Redesigning a minibinder against Perkinsus clathrin light chain

The binder covers a long helical surface of clathrin light chain from Perkinsus, where hydrophobic side chains lie interspersed with charged and polar ones. It is an 86-residue minibinder that lays two helices along this surface. All structures and outcomes here are computed, and would need experiments to confirm them.

Target sequence: MSSTLLESTVSVDENNDDFLGDTLPPFANEEIKEKFKQLKARDRKCEELETAAVEERERIKNMQDHLVNVQKEIKNSEALLEFKRKEKESKEHVNFVARDADYKAHFS

Starting binder: SLKKLAKDFKERQKDRKERFKKYIEEIKNYMKLLKEEIKDLEKSLSDDDDDDDDVKKAKKKYLKMLLEMIEMLKELKKKFKEVLKL

The predicted pose of the binder on its target:
């Protein structure tokens, strides 16, 4: 029926000073409470920053998708312009040859 | 216990910092690719007197979007770096 001593980490604070239980340093318990508050505040701040960053990453991902589509549209338009340019050059060559043939036939 | 809670905070922060370092490196690499694309696009705009007005307008819009993306990535990198300091 003897209670087992808990190997509690709280006993470290009591051993730290070697005093009777009522002679703990005035701020030992308050220092622990303050450190706990600082850890919680720091963790909350990190979570807030992470959440904001995740939202910004989603905006960036959406813009990436839009960028890809715009790039494809530009490449398609460039290809069409090159095809039309080649088609125009081919037609101009045919017309030049036809005019030259007509001219020669007239003077023959 | 406080000791256990402090250990959990420490491990969570270690994992978070490791993830954020990877995110920062990914941002740097992507920004490098975007800067190369901007350089190529600026050269294309300078060299192409024969482009249709619609194509020139689309290229200028694309350039603006690339520059905006770099600014957004700079701000995101700054946010990740702030967490590394905590």
């Amino acid at each position: 029926m003897s209670s087992t001593l808990l190997e509690s980490t709280v006993s470290v604070d009591e051993n730290n000073d070697d005093f009777l239980g009522d002679t703990l340093p005035p701020f030992a318990n308050e220092e622990i409470k303050e450190k706990f508050k600082q850890l919680k505040a720091r963790d909350r701040k990190c979570e807030e920053l992470e959440t904001a960053a995740v939202e910004e990453r989603e905006r960036i991902k959406n813009m990436q998708d839009h960028l890809v589509n715009v790039q494809k549209e530009i490449k398609n338009s460039e290809a069409l312009l090159e095809f039309k340019r080649k088609e125009k050059e081919s037609k101009e060559h045919v017309n030049f040859v036809a005019r030259d043939a007509d001219y020669k036939a007239h003077f023959s | 216990s406080l000791k256990k809670l402090a250990k959990d905070f420490k491990e969570r922060q270690k994992d978070r910092k490791e993830r954020f370092k990877k995110y920062i490196e990914e941002i740097k690499n992507y920004m490098k690719l975007l800067k190369e694309e901007i350089k190529d696009l600026e050269k294309s705009l300078s060299d192409d007197d024969d482009d249709d007005d619609d194509v020139k307008k689309a290229k200028k819009k694309y350039l603006k979007m690339l520059l905006e993306m770099i600014e957004m990535l700079k701000e995101l990198k700054k946010k990740f770096k702030e967490v590394l300091k905590l």

Each variant is built on and compared with the template, the best design so far.

What happens with Val55Leu, which lengthens a residue in the binder's second helix that rests against target Ser77 and Leu81?

Result: The variant ranks better and becomes the template. Leu55 keeps target Leu81 and reaches Ile74 and Glu78, so the longer side chain probably fills this patch better. Elsewhere, binder Glu26 gains a salt bridge to target Arg57, while binder Tyr30 loses its hydrogen bond to target Gln64.

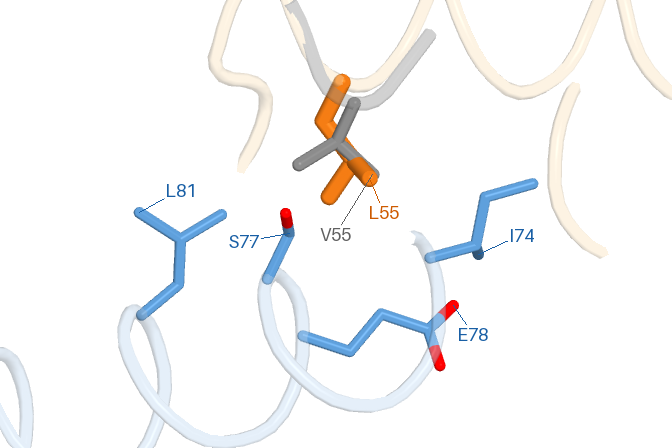
Val55Leu beside target Ile74, Ser77, Glu78 and Leu81, with the old side chain gray, the new one orange and target residues blue. Here and below, any dashes link polar atoms that lie close in one sampled model; the text follows the consensus of the predictions, so the two can differ.

Binder Lys3, in the first helix, has no lasting contact with the target. What does reversing its charge with Lys3Glu do?

Result: Predicted binding is about the same, and the template stays. Glu3 finds no steady partner either.

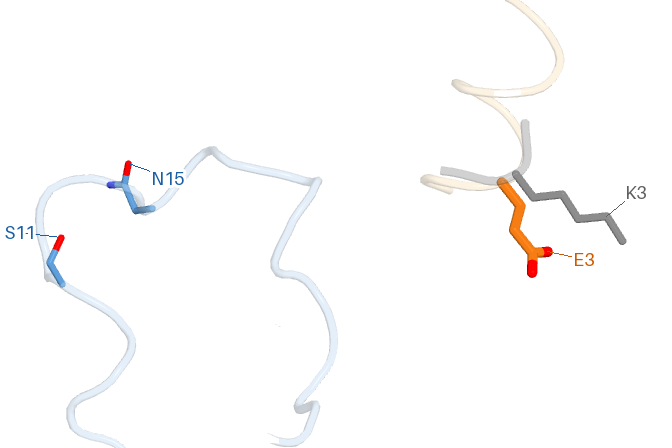
Lys3Glu with target Ser11 and Asn15.

What about Lys3Ile, a hydrophobic side chain at the same unengaged position?

Result: The swap is predicted to be tolerated but is not kept. Ile3 stays out of the interface, although binder Phe9 picks up target Phe36.

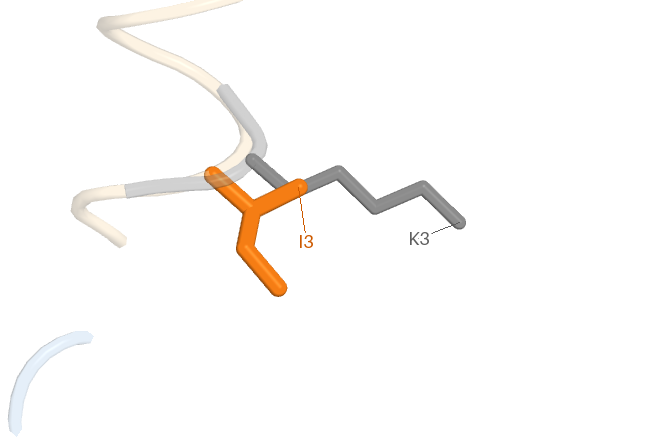
Lys3Ile, with the old binder laid onto the new pose.

Binder Phe9 touches target Leu39, binder Tyr62 lies across target Leu67, Val70, Gln71 and Ile74, and binder Lys79 grazes target Glu56. How do Phe9Trp, Tyr62Asp and Lys79Glu fare together?

Result: This is a large predicted loss, and the template stands. The binder shifts, leaving Trp9 without a steady contact. Asp62 hydrogen-bonds to target His66, and Glu79 pairs with target Lys45. Replacing a broad ring with a small charged group on a mostly hydrophobic patch is a plausible cause, but no swap is isolated.

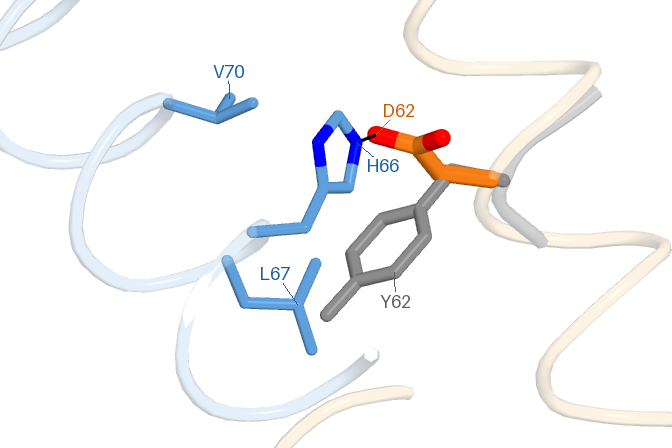
Tyr62Asp with target His66, Leu67 and Val70, the old binder laid onto the new pose.

Binder Leu5 meets target Phe36, and binder Phe20 meets target Glu50. What if Leu5His and Phe20Met accompany Tyr62Phe, on the patch around target Val70?

Result: The variant ranks about level and is not adopted. All three new side chains keep their predecessors' partners, suggesting that a ring at position 62 can serve without its hydroxyl.

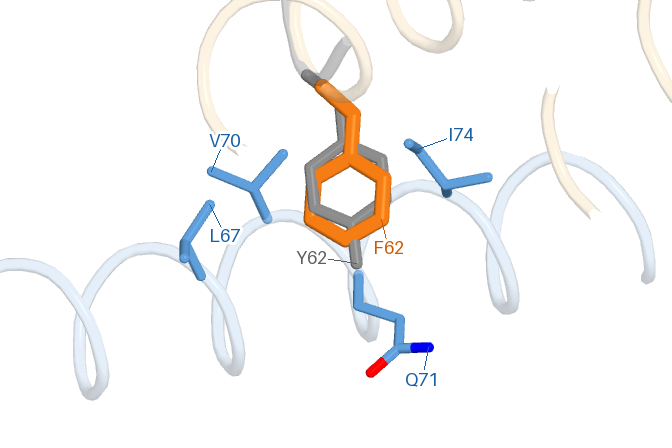
Tyr62Phe with target Leu67, Val70, Gln71 and Ile74.

Binder Tyr30, in the first helix, leans on target Gln64. What follows when Tyr30Phe removes its hydroxyl?

Result: Predicted binding is far weaker, and the swap is dropped. The binder cannot be placed reliably, so its contacts are unknown. The hydroxyl may matter as a polar partner for target Gln64, although the hydrogen bond seen in the starting design is absent from the template.

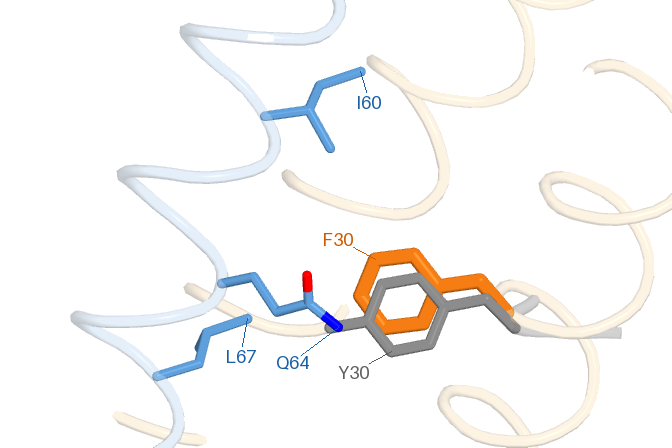
Tyr30Phe laid onto the earlier pose, with target Ile60, Gln64 and Leu67.

How does Tyr30Met, a flexible chain in place of that ring, do against target Gln64?

Result: It ranks worse, so tyrosine stays. Met30 only brushes target Gln64. Neither replacement has a hydroxyl, which fits a preference for tyrosine's polar tip without explaining why phenylalanine fares worse than methionine.

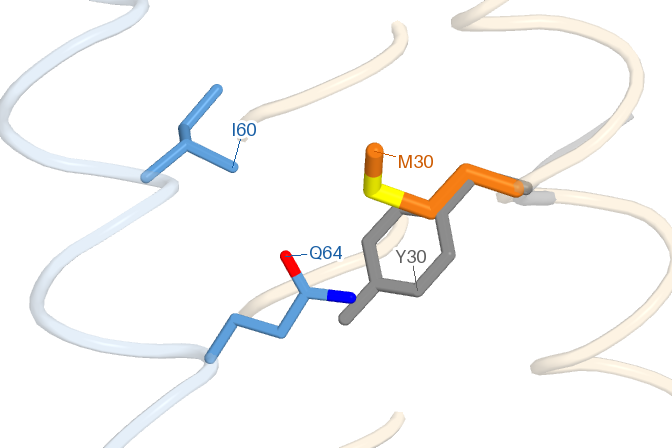
Tyr30Met with target Ile60 and Gln64, the old binder laid onto the new pose.

Binder Leu2, just before the first helix, touches target Phe36. What does the different branching of Leu2Ile do?

Result: The ranking hardly moves, and the template stays. Ile2 touches target Ile32 instead, apparently trading one hydrophobic contact for a comparable one.

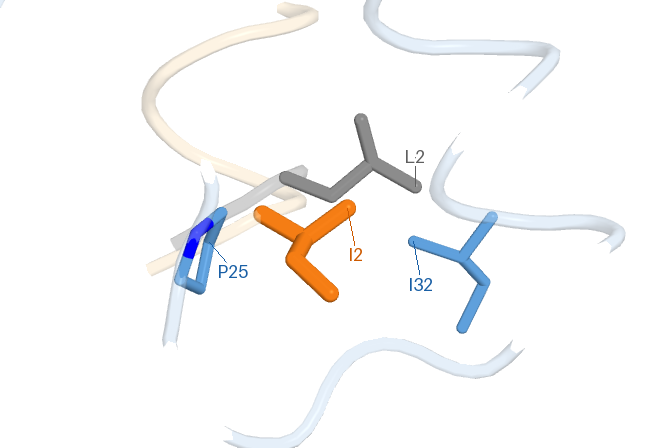
Leu2Ile with target Pro25 and Ile32, the old binder laid onto the new pose.

Binder Gln13, in the first helix, just reaches target Cys46. What comes of shortening it with Gln13Thr?

Result: The swap is predicted to be damaging and is discarded. Thr13 has no steady partner, and binder Leu5 loses target Phe36. The faint original contact explains little, but threonine branches near the backbone and may unsettle the helix.

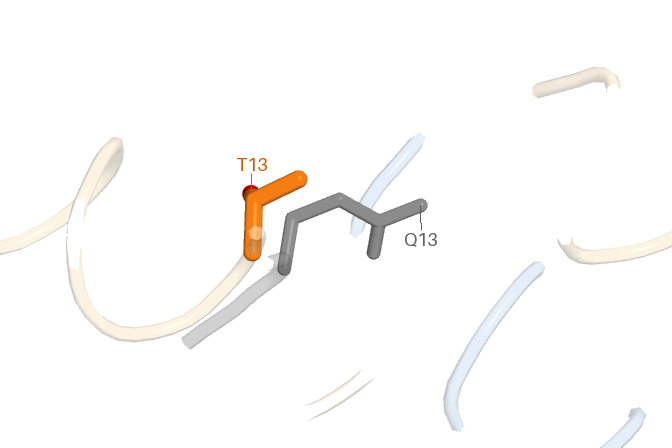
Gln13Thr, with the old binder laid onto the new pose.

Binder Glu26 pairs with target Arg57, and binder Glu82 skims target Leu49. The binder's terminal Leu86 rests on target Lys45 and Cys46, with a backbone hydrogen bond to Arg42. What do Glu26Met, Glu82Leu and Leu86Tyr bring?

Result: Predicted binding is weaker, and none is kept. Leu82 and Tyr86 both settle on target Leu49, but Met26 gives up the salt bridge, and binder Tyr23 and Leu76 also leave target Arg57. Those losses may outweigh the added packing, though the swaps cannot be judged separately.

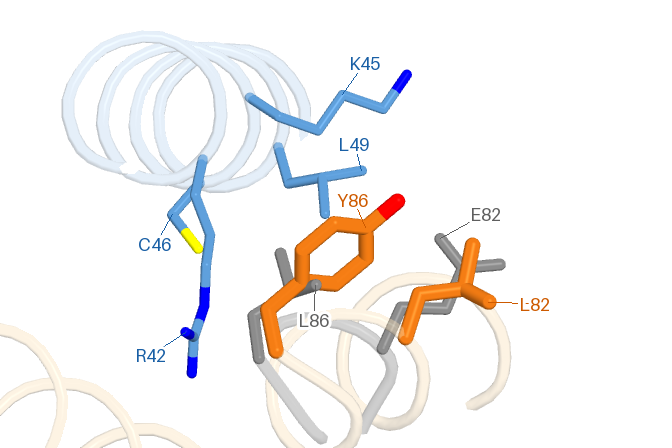
Leu86Tyr and Glu82Leu with target Arg42, Lys45, Cys46 and Leu49.

Binder Tyr23 lies against target Arg57, binder Glu37 hydrogen-bonds to target Gln71, and binder Glu82 lightly meets target Leu49. Where do Tyr23Phe, Glu37Ala and Glu82Lys lead?

Result: The combination ranks worse and is set aside. Phe23 adds target Ala53 and Ile60, but Ala37 and Lys82 hold no partner. Binder Met69, Met72 and Leu76 each lose a contact, so the first helix may gain packing at the second's expense.

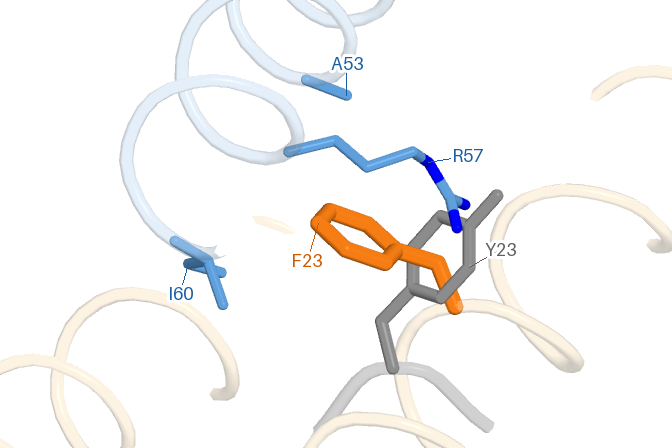
Tyr23Phe with target Ala53, Arg57 and Ile60.

What happens if Lys3Arg keeps the positive charge at binder position 3, where lysine has no steady partner?

Result: There is no clear predicted gain or loss, and the template stays. Arg3 also remains unengaged, which probably explains this position's indifference.

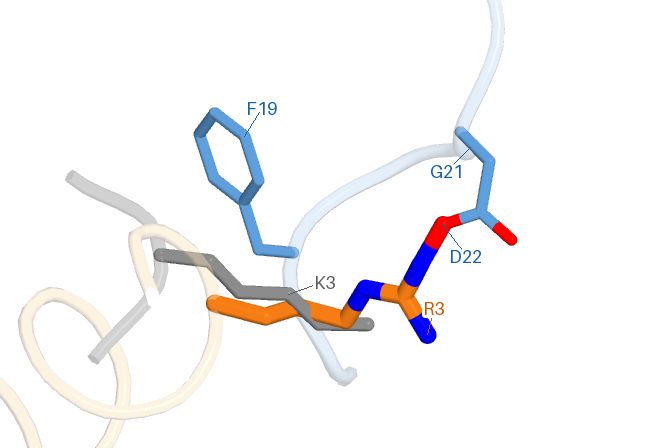
Lys3Arg with target Phe19, Gly21 and Asp22, the old binder laid onto the new pose.

Binder Ala6, early in the first helix, grazes target Leu39. What does removing its methyl group with Ala6Gly do?

Result: The swap is predicted to be tolerated, without being adopted. Gly6 has no lasting contact, suggesting that the methyl contributes little.

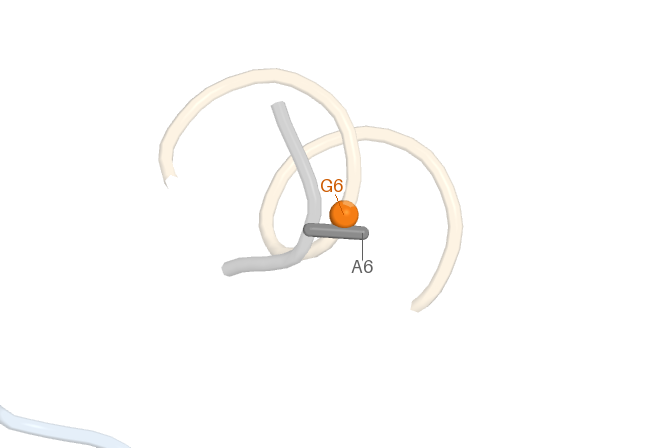
Ala6Gly, with the old binder laid onto the new pose.

Binder Lys79, late in the second helix, only brushes target Glu56. How does Lys79Ile fare?

Result: Predicted binding is stronger, and this variant becomes the template. Ile79 sits against target Leu49, Ala52 and Ala53. Small alanines leave room beside the leucine, and a compact hydrophobic side chain probably suits that space better than a charged one. Binder Tyr30 regains its hydrogen bond to target Gln64, while binder Glu26 and Glu37 lose their polar links.

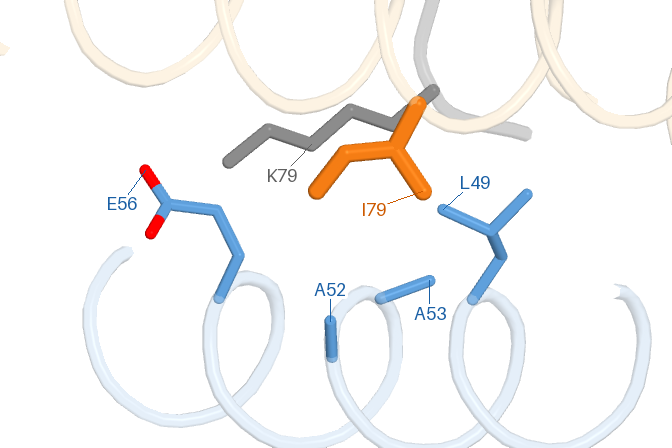
Lys79Ile with target Leu49, Ala52, Ala53 and Glu56.

In the second helix, binder Met65 covers target Met63, His66, Leu67 and Val70, and binder Met69 covers target Ile60, Met63, Gln64 and Leu67. What if Met65Gly and Met69Leu join Ala6Pro, at the light contact with target Leu39?

Result: The set is predicted to be advantageous, and all three enter the template. Pro6 rests on target Leu39 and Leu69 keeps methionine's partners, while Gly65 only skims target Met63 and Leu67. Binder Ala58 now reaches target Glu73, and binder Lys61 reaches target Val70. Glycine and proline usually weaken helices, but proline is easier to accommodate near a helix's start, and less bulk at position 65 may let the second helix settle differently. No single swap can take the credit.

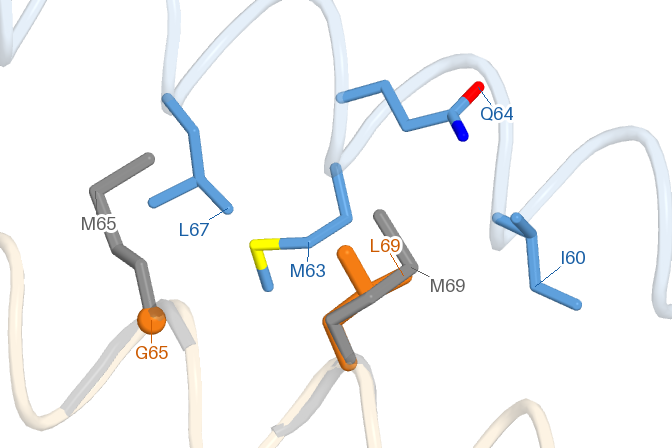
Met69Leu and Met65Gly with target Ile60, Met63, Gln64 and Leu67, the old binder laid onto the new pose.

Binder Lys3 is unengaged, Asp52 in the binder's connecting loop grazes target Leu81, and binder Leu86 touches target Arg42, Lys45 and Cys46. What do Lys3Gly, Asp52Pro and Leu86Gln do together?

Result: Predicted binding is essentially unchanged, and the template stays. Gly3 remains free, Pro52 rests on target Leu81, and Gln86 keeps target Lys45 and Cys46 but loses Arg42. These peripheral changes may be minor or may cancel.

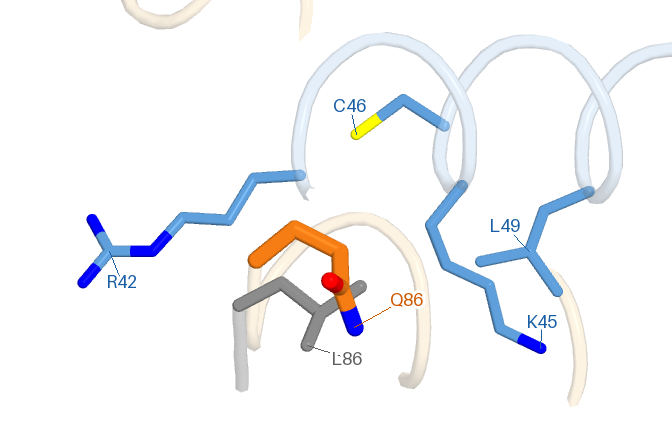
Leu86Gln with target Arg42, Lys45, Cys46 and Leu49.

Binder Asp50, also in the loop, brushes target Leu81, while binder Met72 meets target Ile60 and Met63. How do Asp50Gly and Met72Gln fare with the same terminal swap, Leu86Gln?

Result: The variant ranks alongside the template, which is retained. Gly50 still brushes target Leu81, and Gln72 keeps only target Ile60. Gln86 holds target Lys45 and Cys46, with a backbone hydrogen bond to Arg42. Glutamine's carbon stem may preserve enough packing at both sites.

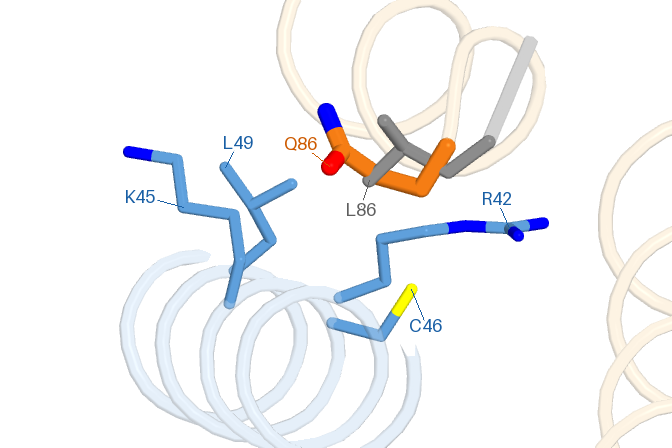
Leu86Gln beside target Arg42, Lys45, Cys46 and Leu49.

The best design overall carries Ala6Pro, Val55Leu, Met65Gly, Met69Leu and Lys79Ile. It ranks far better than the start, with a confidently predicted interface.

Final binder: SLKKLPKDFKERQKDRKERFKKYIEEIKNYMKLLKEEIKDLEKSLSDDDDDDDDLKKAKKKYLKGLLELIEMLKELKKIFKEVLKL

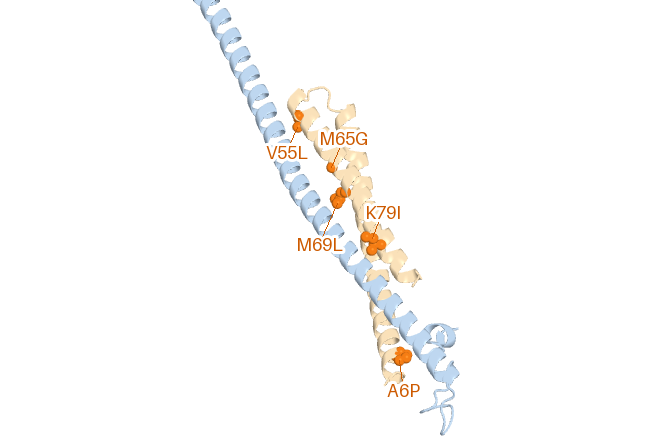
The final complex, with the target pale blue, the binder pale orange and side chains that differ from the start as orange spheres.

What, then, does this target want? The predictions favor a hydrophobic stripe along the binder's second helix. The clearest evidence is for Leu55 beside target Ile74, and for Ile79 on target Leu49, Ala52 and Ala53. Between them, an aromatic ring at binder position 62 covers target Leu67 and Val70, while binder Leu69, Leu73 and Leu76 gather around target Ile60.

On the first helix, the predictions favor tyrosine at position 30, facing target Gln64, and glutamine over threonine at 13. Binder Phe9 covers target Phe36 and Leu39, and binder Arg12, Arg16 and Arg19 form salt bridges across target Asp43 and Glu50, although no variant tests those arginines.

Binder position 3 accepts varied chemistry without predicted benefit. The swaps to avoid are phenylalanine or methionine at 30 and threonine at 13. Less certainly, because the evidence comes from combined swaps, the predictions also argue against a small charged residue at 62, and against adding hydrophobic contacts at the cost of existing ones around target Arg57 and Ile60.